Designing a minibinder against a putative thioesterase domain

The surface covered by the binder was a helix and the neighbouring strands of a putative thioesterase domain-containing protein. It was rich in arginine and lysine, whose side chains offer both a positive tip and a long hydrocarbon stem. The binder, 92 residues long, met it with two helices.

Target sequence: MTQLALFQKRINDEIPLSRALGIRLLSWDGHALLLDAPLEPNRNHQGTGFGGSVYSVAVTAAWGVTELALADLGLKGSVVVQTGTIDYMDPVDSDFYVICRLPGDEVPDRFRKSLARHGKGRLDLTAEVFCGEPTTEPRGEPVAVFQGRFVVQDARS

Starting binder sequence: GEKERKDVIYMVQVFAEDLANKMKALAKAQKYGYRGKESTEERIERLQKAIPETIEQFLKSALIEVEEYGSPFSLSEQIAMFIAFTKEALAS

Computed backbone of the complex, before any changes:
């Protein structure tokens, strides 16, 4: 079972709402996470994506990047979103997907150093939401943008 | 260098935000109570213990930076930054 398949199972088991949201982890290449969700269970009364669902899927993507980055460093600890905001730019009118990337396509050096030396770190991440067929190279602008700060504490500290 | 300075500033900010969040959480629990898996009293007690522990953890980390990694900031400078950043985080 791949790292991503194990993480999918963990999310479904530990965050029951992820099943209702229909979150599917699609790829992780060490710096970028791609996941999607269906429109149907996440519809509002007007037939577009419910804002709360879109936020929940987006924050899960950013949280997931932080968790996967921590695991890639061989560390165990807690990851908590400290603050998160979302800008809704266009209606979500289809099945949708989220791309979330580590800044600079790698774990930031000061984050890695602070975790290693002090058992604490923070990571600011942006997750972009798009409509349509999932891809790591979308054409056009996101329909929503989540920005969040994640606080990480190593279990040994 | 400038990179080493930014790394230490980042570390101090992380600890200052952590302290400020605990202080805000304590003040909220004392004023409004708490509706979670802990009782209000359990949460207040835990936060009252956690605040000095966070300060101790910061001091240990500042000493590591000075003694083991040749920090561009003295211990007193790191403490001054910690106080300033904690005040700033409490005001936000």
């Amino acid at each position: 079972m791949t790292q991503l398949a194990l993480f999918q199972k963990r999310i479904n088991d530990e965050i029951p709402l992820s099943r209702a949201l229909g979150i599917r982890l699609l790829s992780w290449d060490g710096h970028a996470l791609l996941l999607d969700a269906p429109l149907e269970p996440n519809r509002n009364h007007q037939g577009t994506g419910f804002g709360g669902s879109v936020y929940s899927v987006a924050v899960t993507a950013a949280w997931g990047v932080t968790e996967l980055a921590l695991a890639d460093l061989g560390l165990k600890g807690s990851v908590v979103v400290q603050t998160g905001t979302i800008d809704y730019m266009d209606p979500v009118d289809s099945d949708f997907y989220v791309i979330c990337r580590l800044p600079g396509d790698e774990v930031p050096d000061r984050f890695r150093k602070s975790l290693a030396r002090h058992g604490k770190g923070r990571l600011d991440l942006t997750a972009e939401v798009f409509c349509g067929e999932p891809t790591t190279e979308p054409r056009g602008e996101p329909v929503a943008v989540f920005q969040g700060r994640f606080v990480v504490q190593d279990a040994r500290s | 260098g400038e990179k080493e300075r930014k790394d230490v500033i980042y570390m101090v900010q992380v600890f200052a935000e952590d302290l400020a969040n605990k202080m805000k959480a304590l003040a909220k629990a004392q004023k409004y109570g708490y509706r979670g898996k802990e009782s209000t009293e359990e949460r207040i007690e835990r936060l009252q213990k956690a605040i000095p522990e966070t300060i101790e953890q910061f001091l240990k980390s500042a000493l590591i930076e000075v003694e083991e990694y040749g920090s561009p900031f003295s211990l007193s400078e790191q403490i001054a930054m910690f106080i300033a950043f904690t005040k700033e985080a409490l005001a936000s």

The target's helix presented R110, F111, K113, S114, R117 and H118, and its strands presented K120, G121, R122 and R149. The binder's first helix ran across both parts, while its second lay against target R117 and H118. All structures were computed, and every binding outcome was a prediction from the modelled interface, not a measurement. Each mutant of the binder was made from, and compared with, the best design so far, called the reference.

The first mutant was E17R/Q57Y, and the predicted call was a large loss of binding. Binder E17, in the first helix, had formed salt bridges with target R122 and R149, while Q57, in the second, only grazed target K120. The mutant could not be placed reliably on the target. An arginine facing other arginines probably turned attraction into repulsion, although the tyrosine may also have contributed.

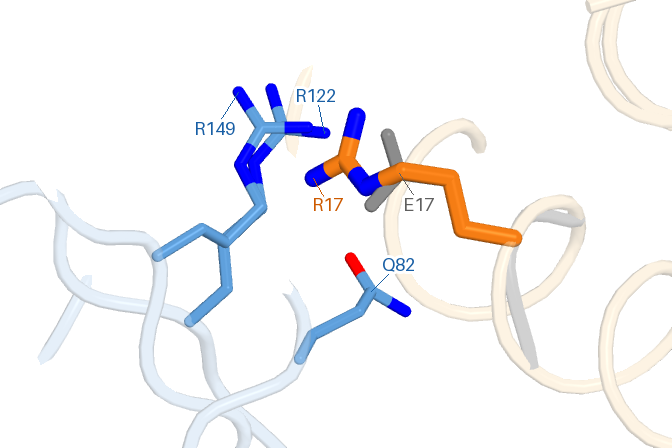
E17R overlaid on the reference pose near target Q82, R122 and R149, with the old side chain gray, the new one orange and target residues blue. Throughout, dashed lines are the polar contacts of just the one model drawn; some don't hold up in repeat predictions, and the text doesn't count them.

Y10E/E17D left a weaker predicted binder. Binder Y10, in the first helix, had rested against target R110, F111, S114 and R122 and donated a hydrogen bond to the R122 backbone. Glutamate still touched R110 and R122 and formed salt bridges with them, but gave up the rest. The shorter D17 lost its salt bridges and merely brushed target Q82, and binder Q13 lost its hydrogen bond to target R122. The new charge pairs apparently could not repay these losses.

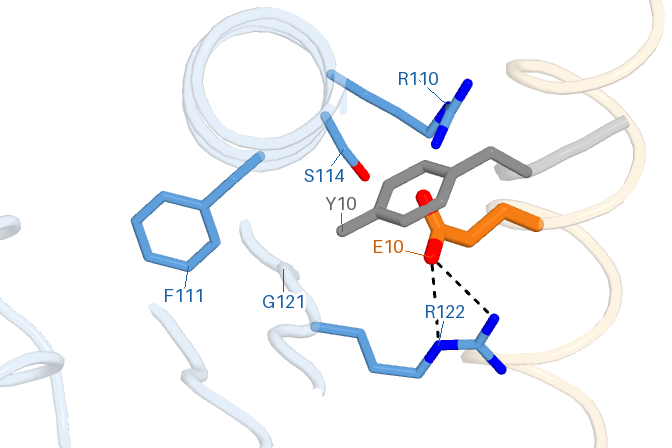
Y10E with target R110, F111, S114, G121 and R122.

Predicted affinity after M11K/N21V stood far below that of the reference. In the first helix, binder M11 had lain against target H118, and N21 had only skimmed target Q82. No dependable complex emerged. Lysine replaced a flexible nonpolar contact with a positive charge beside a basic surface, and valine is a poor helix former, so either could have done harm.

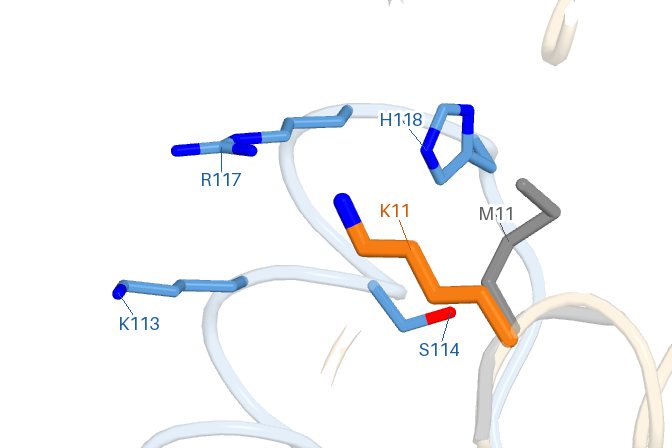
M11K overlaid on the reference pose, with target K113, S114, R117 and H118.

For Y10Q/V14R, the prediction was sharply reduced binding. Binder V14 sat one helical turn from Y10, against target K120, G121 and R122. The mutant's position on the target was uncertain. Glycine has no side chain, so a small nonpolar residue can settle close to it, whereas arginine probably brought too much bulk and the wrong charge. The aromatic ring at binder position 10 disappeared at the same time.

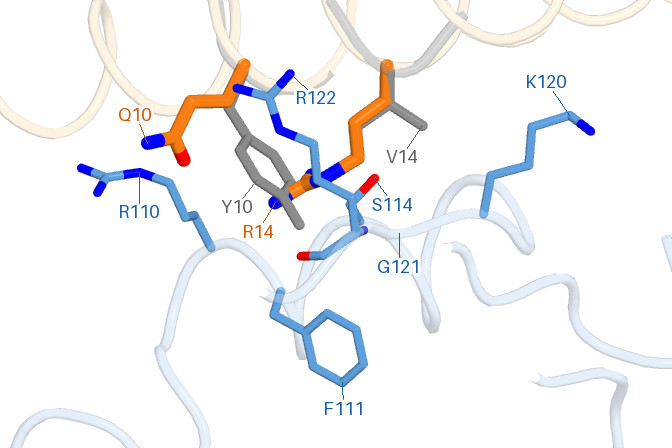
Y10Q and V14R overlaid on the reference pose, with target R110, F111, S114, K120, G121 and R122.

F15W/E17D made the binder weaker in the model. Binder F15, in the first helix, had touched target H118 and K120, but tryptophan kept only K120. This time D17 retained the salt bridges to target R122 and R149, so aspartate could reach them. However, binder Y10 lost target F111, V14 lost G121, and Q13 lost its hydrogen bond to R122. The larger ring or shorter acid may have shifted the helix, and new contacts from binder K3 and D18 did not appear to compensate.

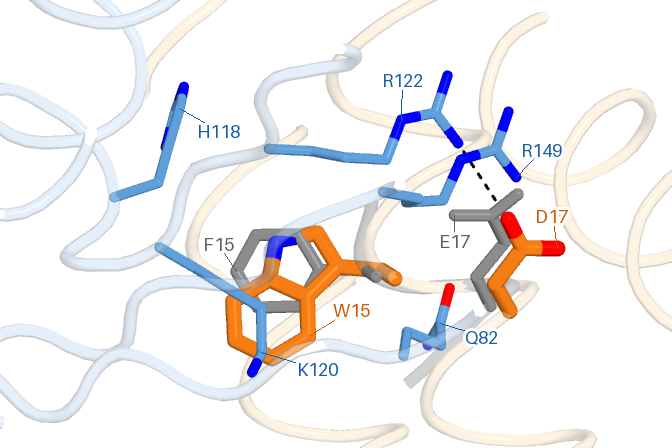
F15W and E17D with target Q82, H118, K120, R122 and R149.

Expected affinity after D7Q fell far below that of the reference. Binder D7, early in the first helix, had formed salt bridges with target R110 and K113, despite lying near the like charge of target D109. With glutamine, no trustworthy binding arrangement was found. This single mutation suggested that attraction to the basic residues mattered much more than repulsion from the acidic one.

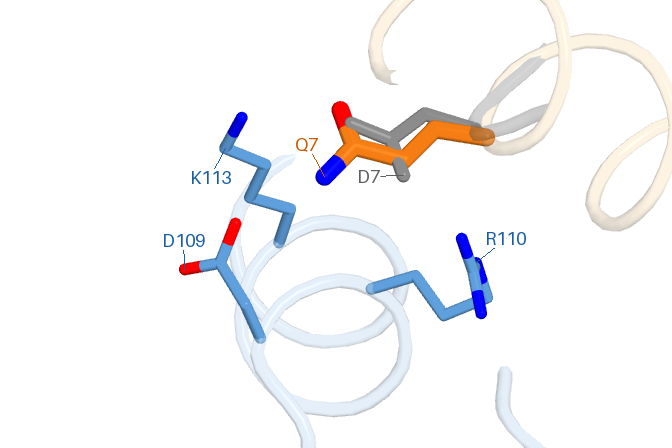
D7Q overlaid on the reference pose, with target D109, R110 and K113.

Next came Y10Q/M11A, with a predicted call of much poorer binding. Glutamine lacked the broad ring that binder Y10 had laid against the target, and alanine was probably too short to reach target H118 as M11 had. The model settled on no convincing complex. Removing so much contact surface was a plausible cause, but the two effects could not be separated.

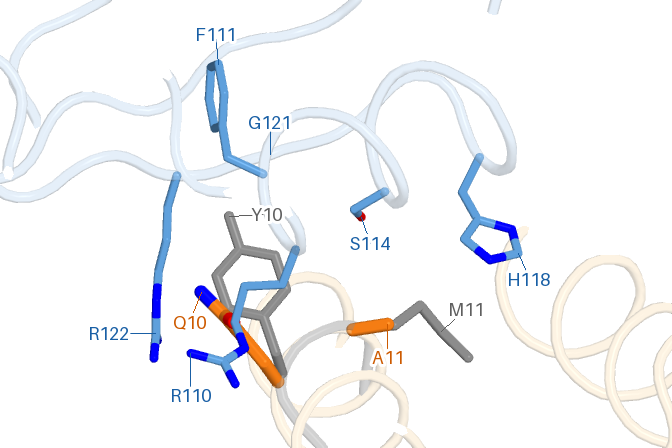
Y10Q and M11A overlaid on the reference pose, with target R110, F111, S114, H118, G121 and R122.

D7W/Y10F left a far weaker predicted binder, whose placement was again unreliable. Tryptophan removed the charge that had paired with target R110 and K113. Phenylalanine kept the ring at binder position 10 but lacked the hydroxyl available for bonding to the target R122 backbone. Since changing D7 alone had already been very costly, this mutant could not show what that hydroxyl was worth.

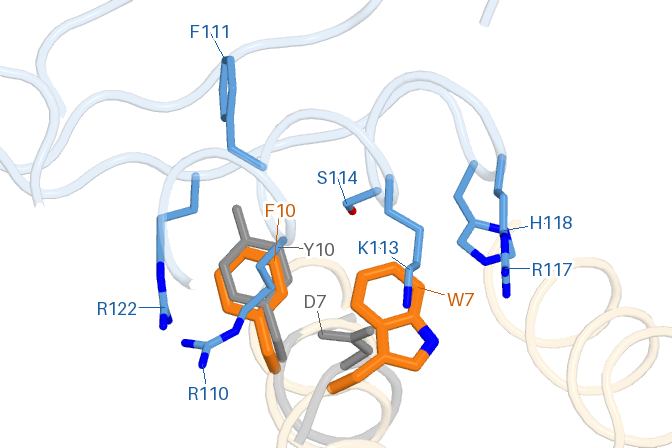
D7W and Y10F with target R110, F111, K113, S114, R117, H118 and R122.

Computed affinity after E65M stood well short of the reference, by a large margin. Binder E65, in the second helix, had made a salt bridge to target R117 and had both touched and hydrogen bonded to H118. The mutant had no well-defined place on the target. Methionine has similar reach but no carboxylate, which suggested that this site needed the polar chemistry as well as the length.

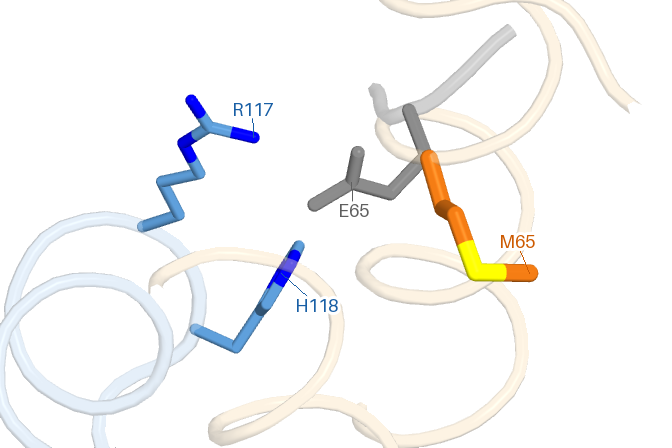
E65M overlaid on the reference pose, with target R117 and H118.

The call for L19A/R35K was enhanced binding in the model. Binder position 19 lay in the first helix and position 35 in a loop, and neither made lasting contact with the target before or after. Elsewhere, binder K6 came to rest against target R110. A small adjustment of the binder's fold was conceivable, but the contacts did not establish a cause or single out either mutation. This mutant became the reference.

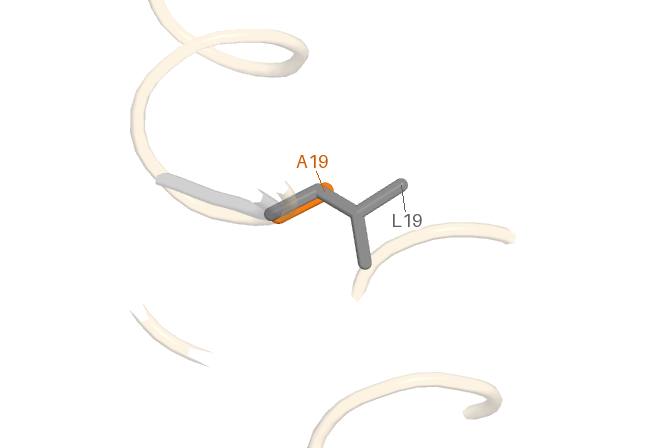
L19A, with no target residue near enough to be drawn.

N21Q/Y69D produced a much weaker predicted binder, with no credible docked structure. Glutamine lengthened binder residue 21, which had been only lightly in touch with target Q82. Binder Y69, in the second helix, had lain against target R117. Aspartate might seem a natural partner for arginine, but it could not offer the flat face of an aromatic ring. That loss was the likelier explanation, though it was not tested alone.

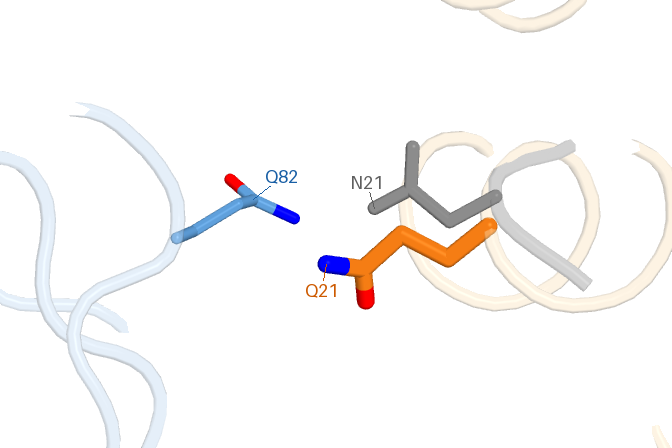
N21Q with target Q82.

Predicted affinity after L63R stood above that of the reference. Neither leucine nor arginine at this position in the binder's second helix touched the target consistently. Binder D7, however, gained close contact with target K113. The effect was presumably indirect, and the contacts left its mechanism unclear. L63R was carried forward with L19A/R35K.

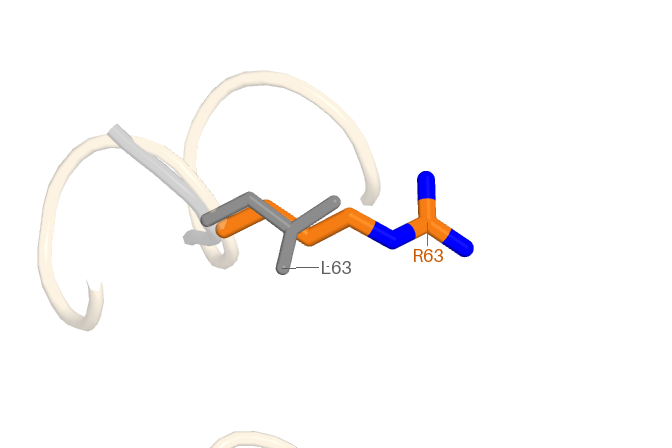
L63R, with no target residue within drawing range.

For V14S/Y69L, the predicted call was a steep drop in binding. In the current reference, binder V14 nestled against target K120 and G121, and Y69 still lay on target R117. The mutant's binding geometry could not be pinned down. Serine was smaller and more polar than valine, and leucine lacked the flat ring of tyrosine, so both contacts may have suffered.

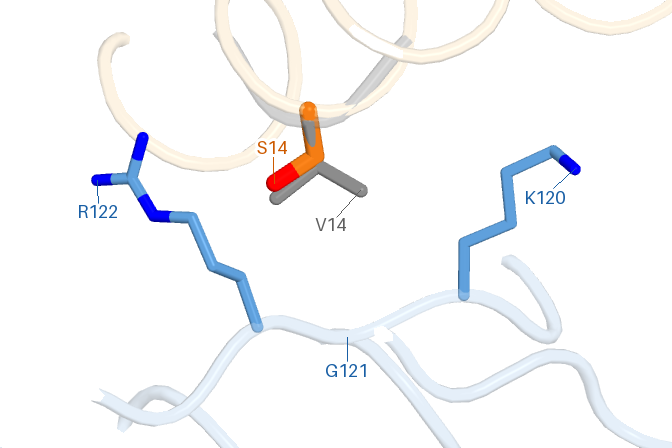
V14S overlaid on the reference pose, with target K120, G121 and R122.

V14A left the binder far weaker by prediction. Alanine kept no lasting contact with the target, where valine had reached K120 and G121, and binder D7 lost its close fit against target K113. Alanine favors helices, so missing contact was a better explanation than a weakened helix. Together with the arginine and serine mutants, this suggested a site suited to a nonpolar side chain of about valine's size.

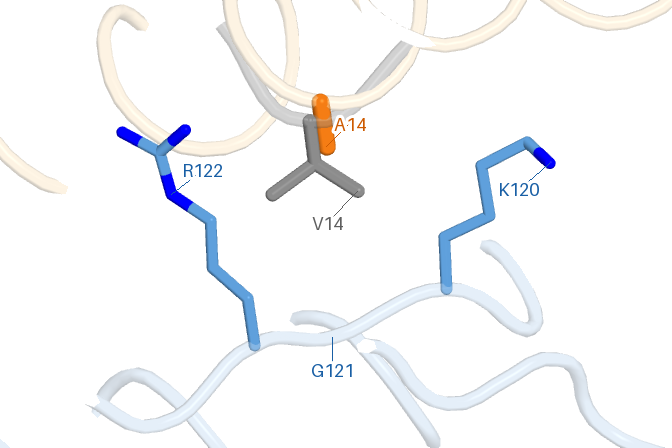
V14A with target K120, G121 and R122.

Modelled affinity after K3W stood far beneath that of the reference. Binder K3, near the start of the first helix, had by now only glancing contact with target E106 and R110. Tryptophan instead brushed target K113. The bulky ring may have disturbed how the helix sat, but such faint contacts did not explain so large a loss.

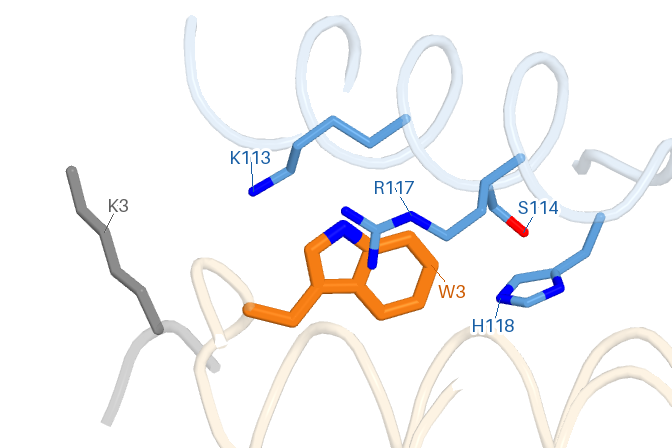
K3W with the earlier binder overlaid on the mutant's pose, showing target K113, S114, R117 and H118.

With Q13E/I64L, the predicted call was improved binding. In the first helix, binder Q13 had hydrogen bonded to target R122, and glutamate turned this into a salt bridge with almost no change in shape. In the second, I64 had pressed against target H118, whereas leucine only grazed R117 and H118. The added charge pair was the likelier source of the gain, although neither mutation was tested separately. Both were kept.

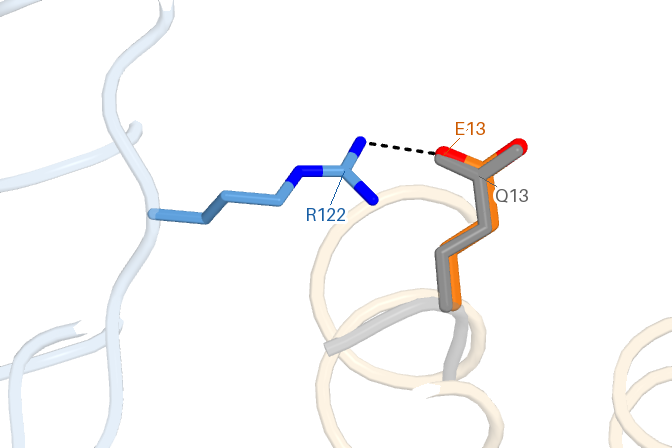
Q13E with target R122.

That mutant was the best design overall. It carried Q13E/L19A/R35K/L63R/I64L, had a confidently modelled interface, and was predicted to bind far better than the starting design.

Final binder sequence: GEKERKDVIYMVEVFAEDAANKMKALAKAQKYGYKGKESTEERIERLQKAIPETIEQFLKSARLEVEEYGSPFSLSEQIAMFIAFTKEALAS

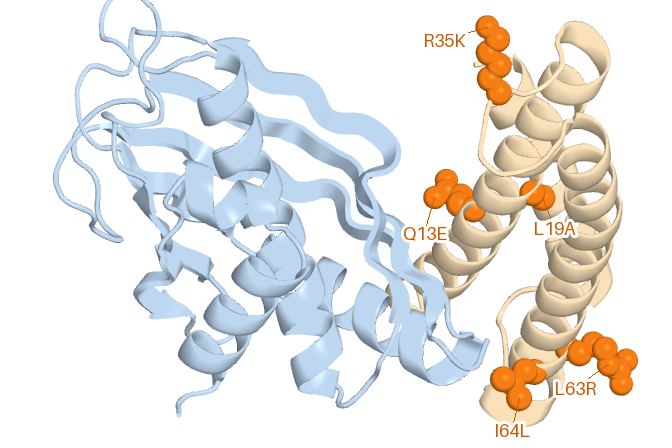
The final complex, with the target pale blue, the binder pale orange and side chains that differ from the start as orange spheres.

For this basic surface, the predictions favored acidic side chains around a compact nonpolar and aromatic centre. Binder D7 paired with target R110 and K113, E13 with R122, E17 with R122 and R149, and E65 with R117 and H118. Single mutations supported the need for an acid at binder positions 7 and 65 most directly. Binder D18 also paired with target K120, K6 with E106, and S61 hydrogen bonded to H118, but these positions were never varied.

In the centre, the predictions favored valine at binder position 14, against target K120 and G121. With less certainty, because they were changed only in pairs, they also favored Y10 between target R110 and R122, M11 and F15 against H118, and Y69 against R117. They argued against removing the acids, introducing positive charge opposite the basic residues, shrinking position 14, trading aromatic contacts for acidic side chains, or placing tryptophan at position 3. Mutations away from the interface also improved predicted binding, for reasons the contacts did not reveal.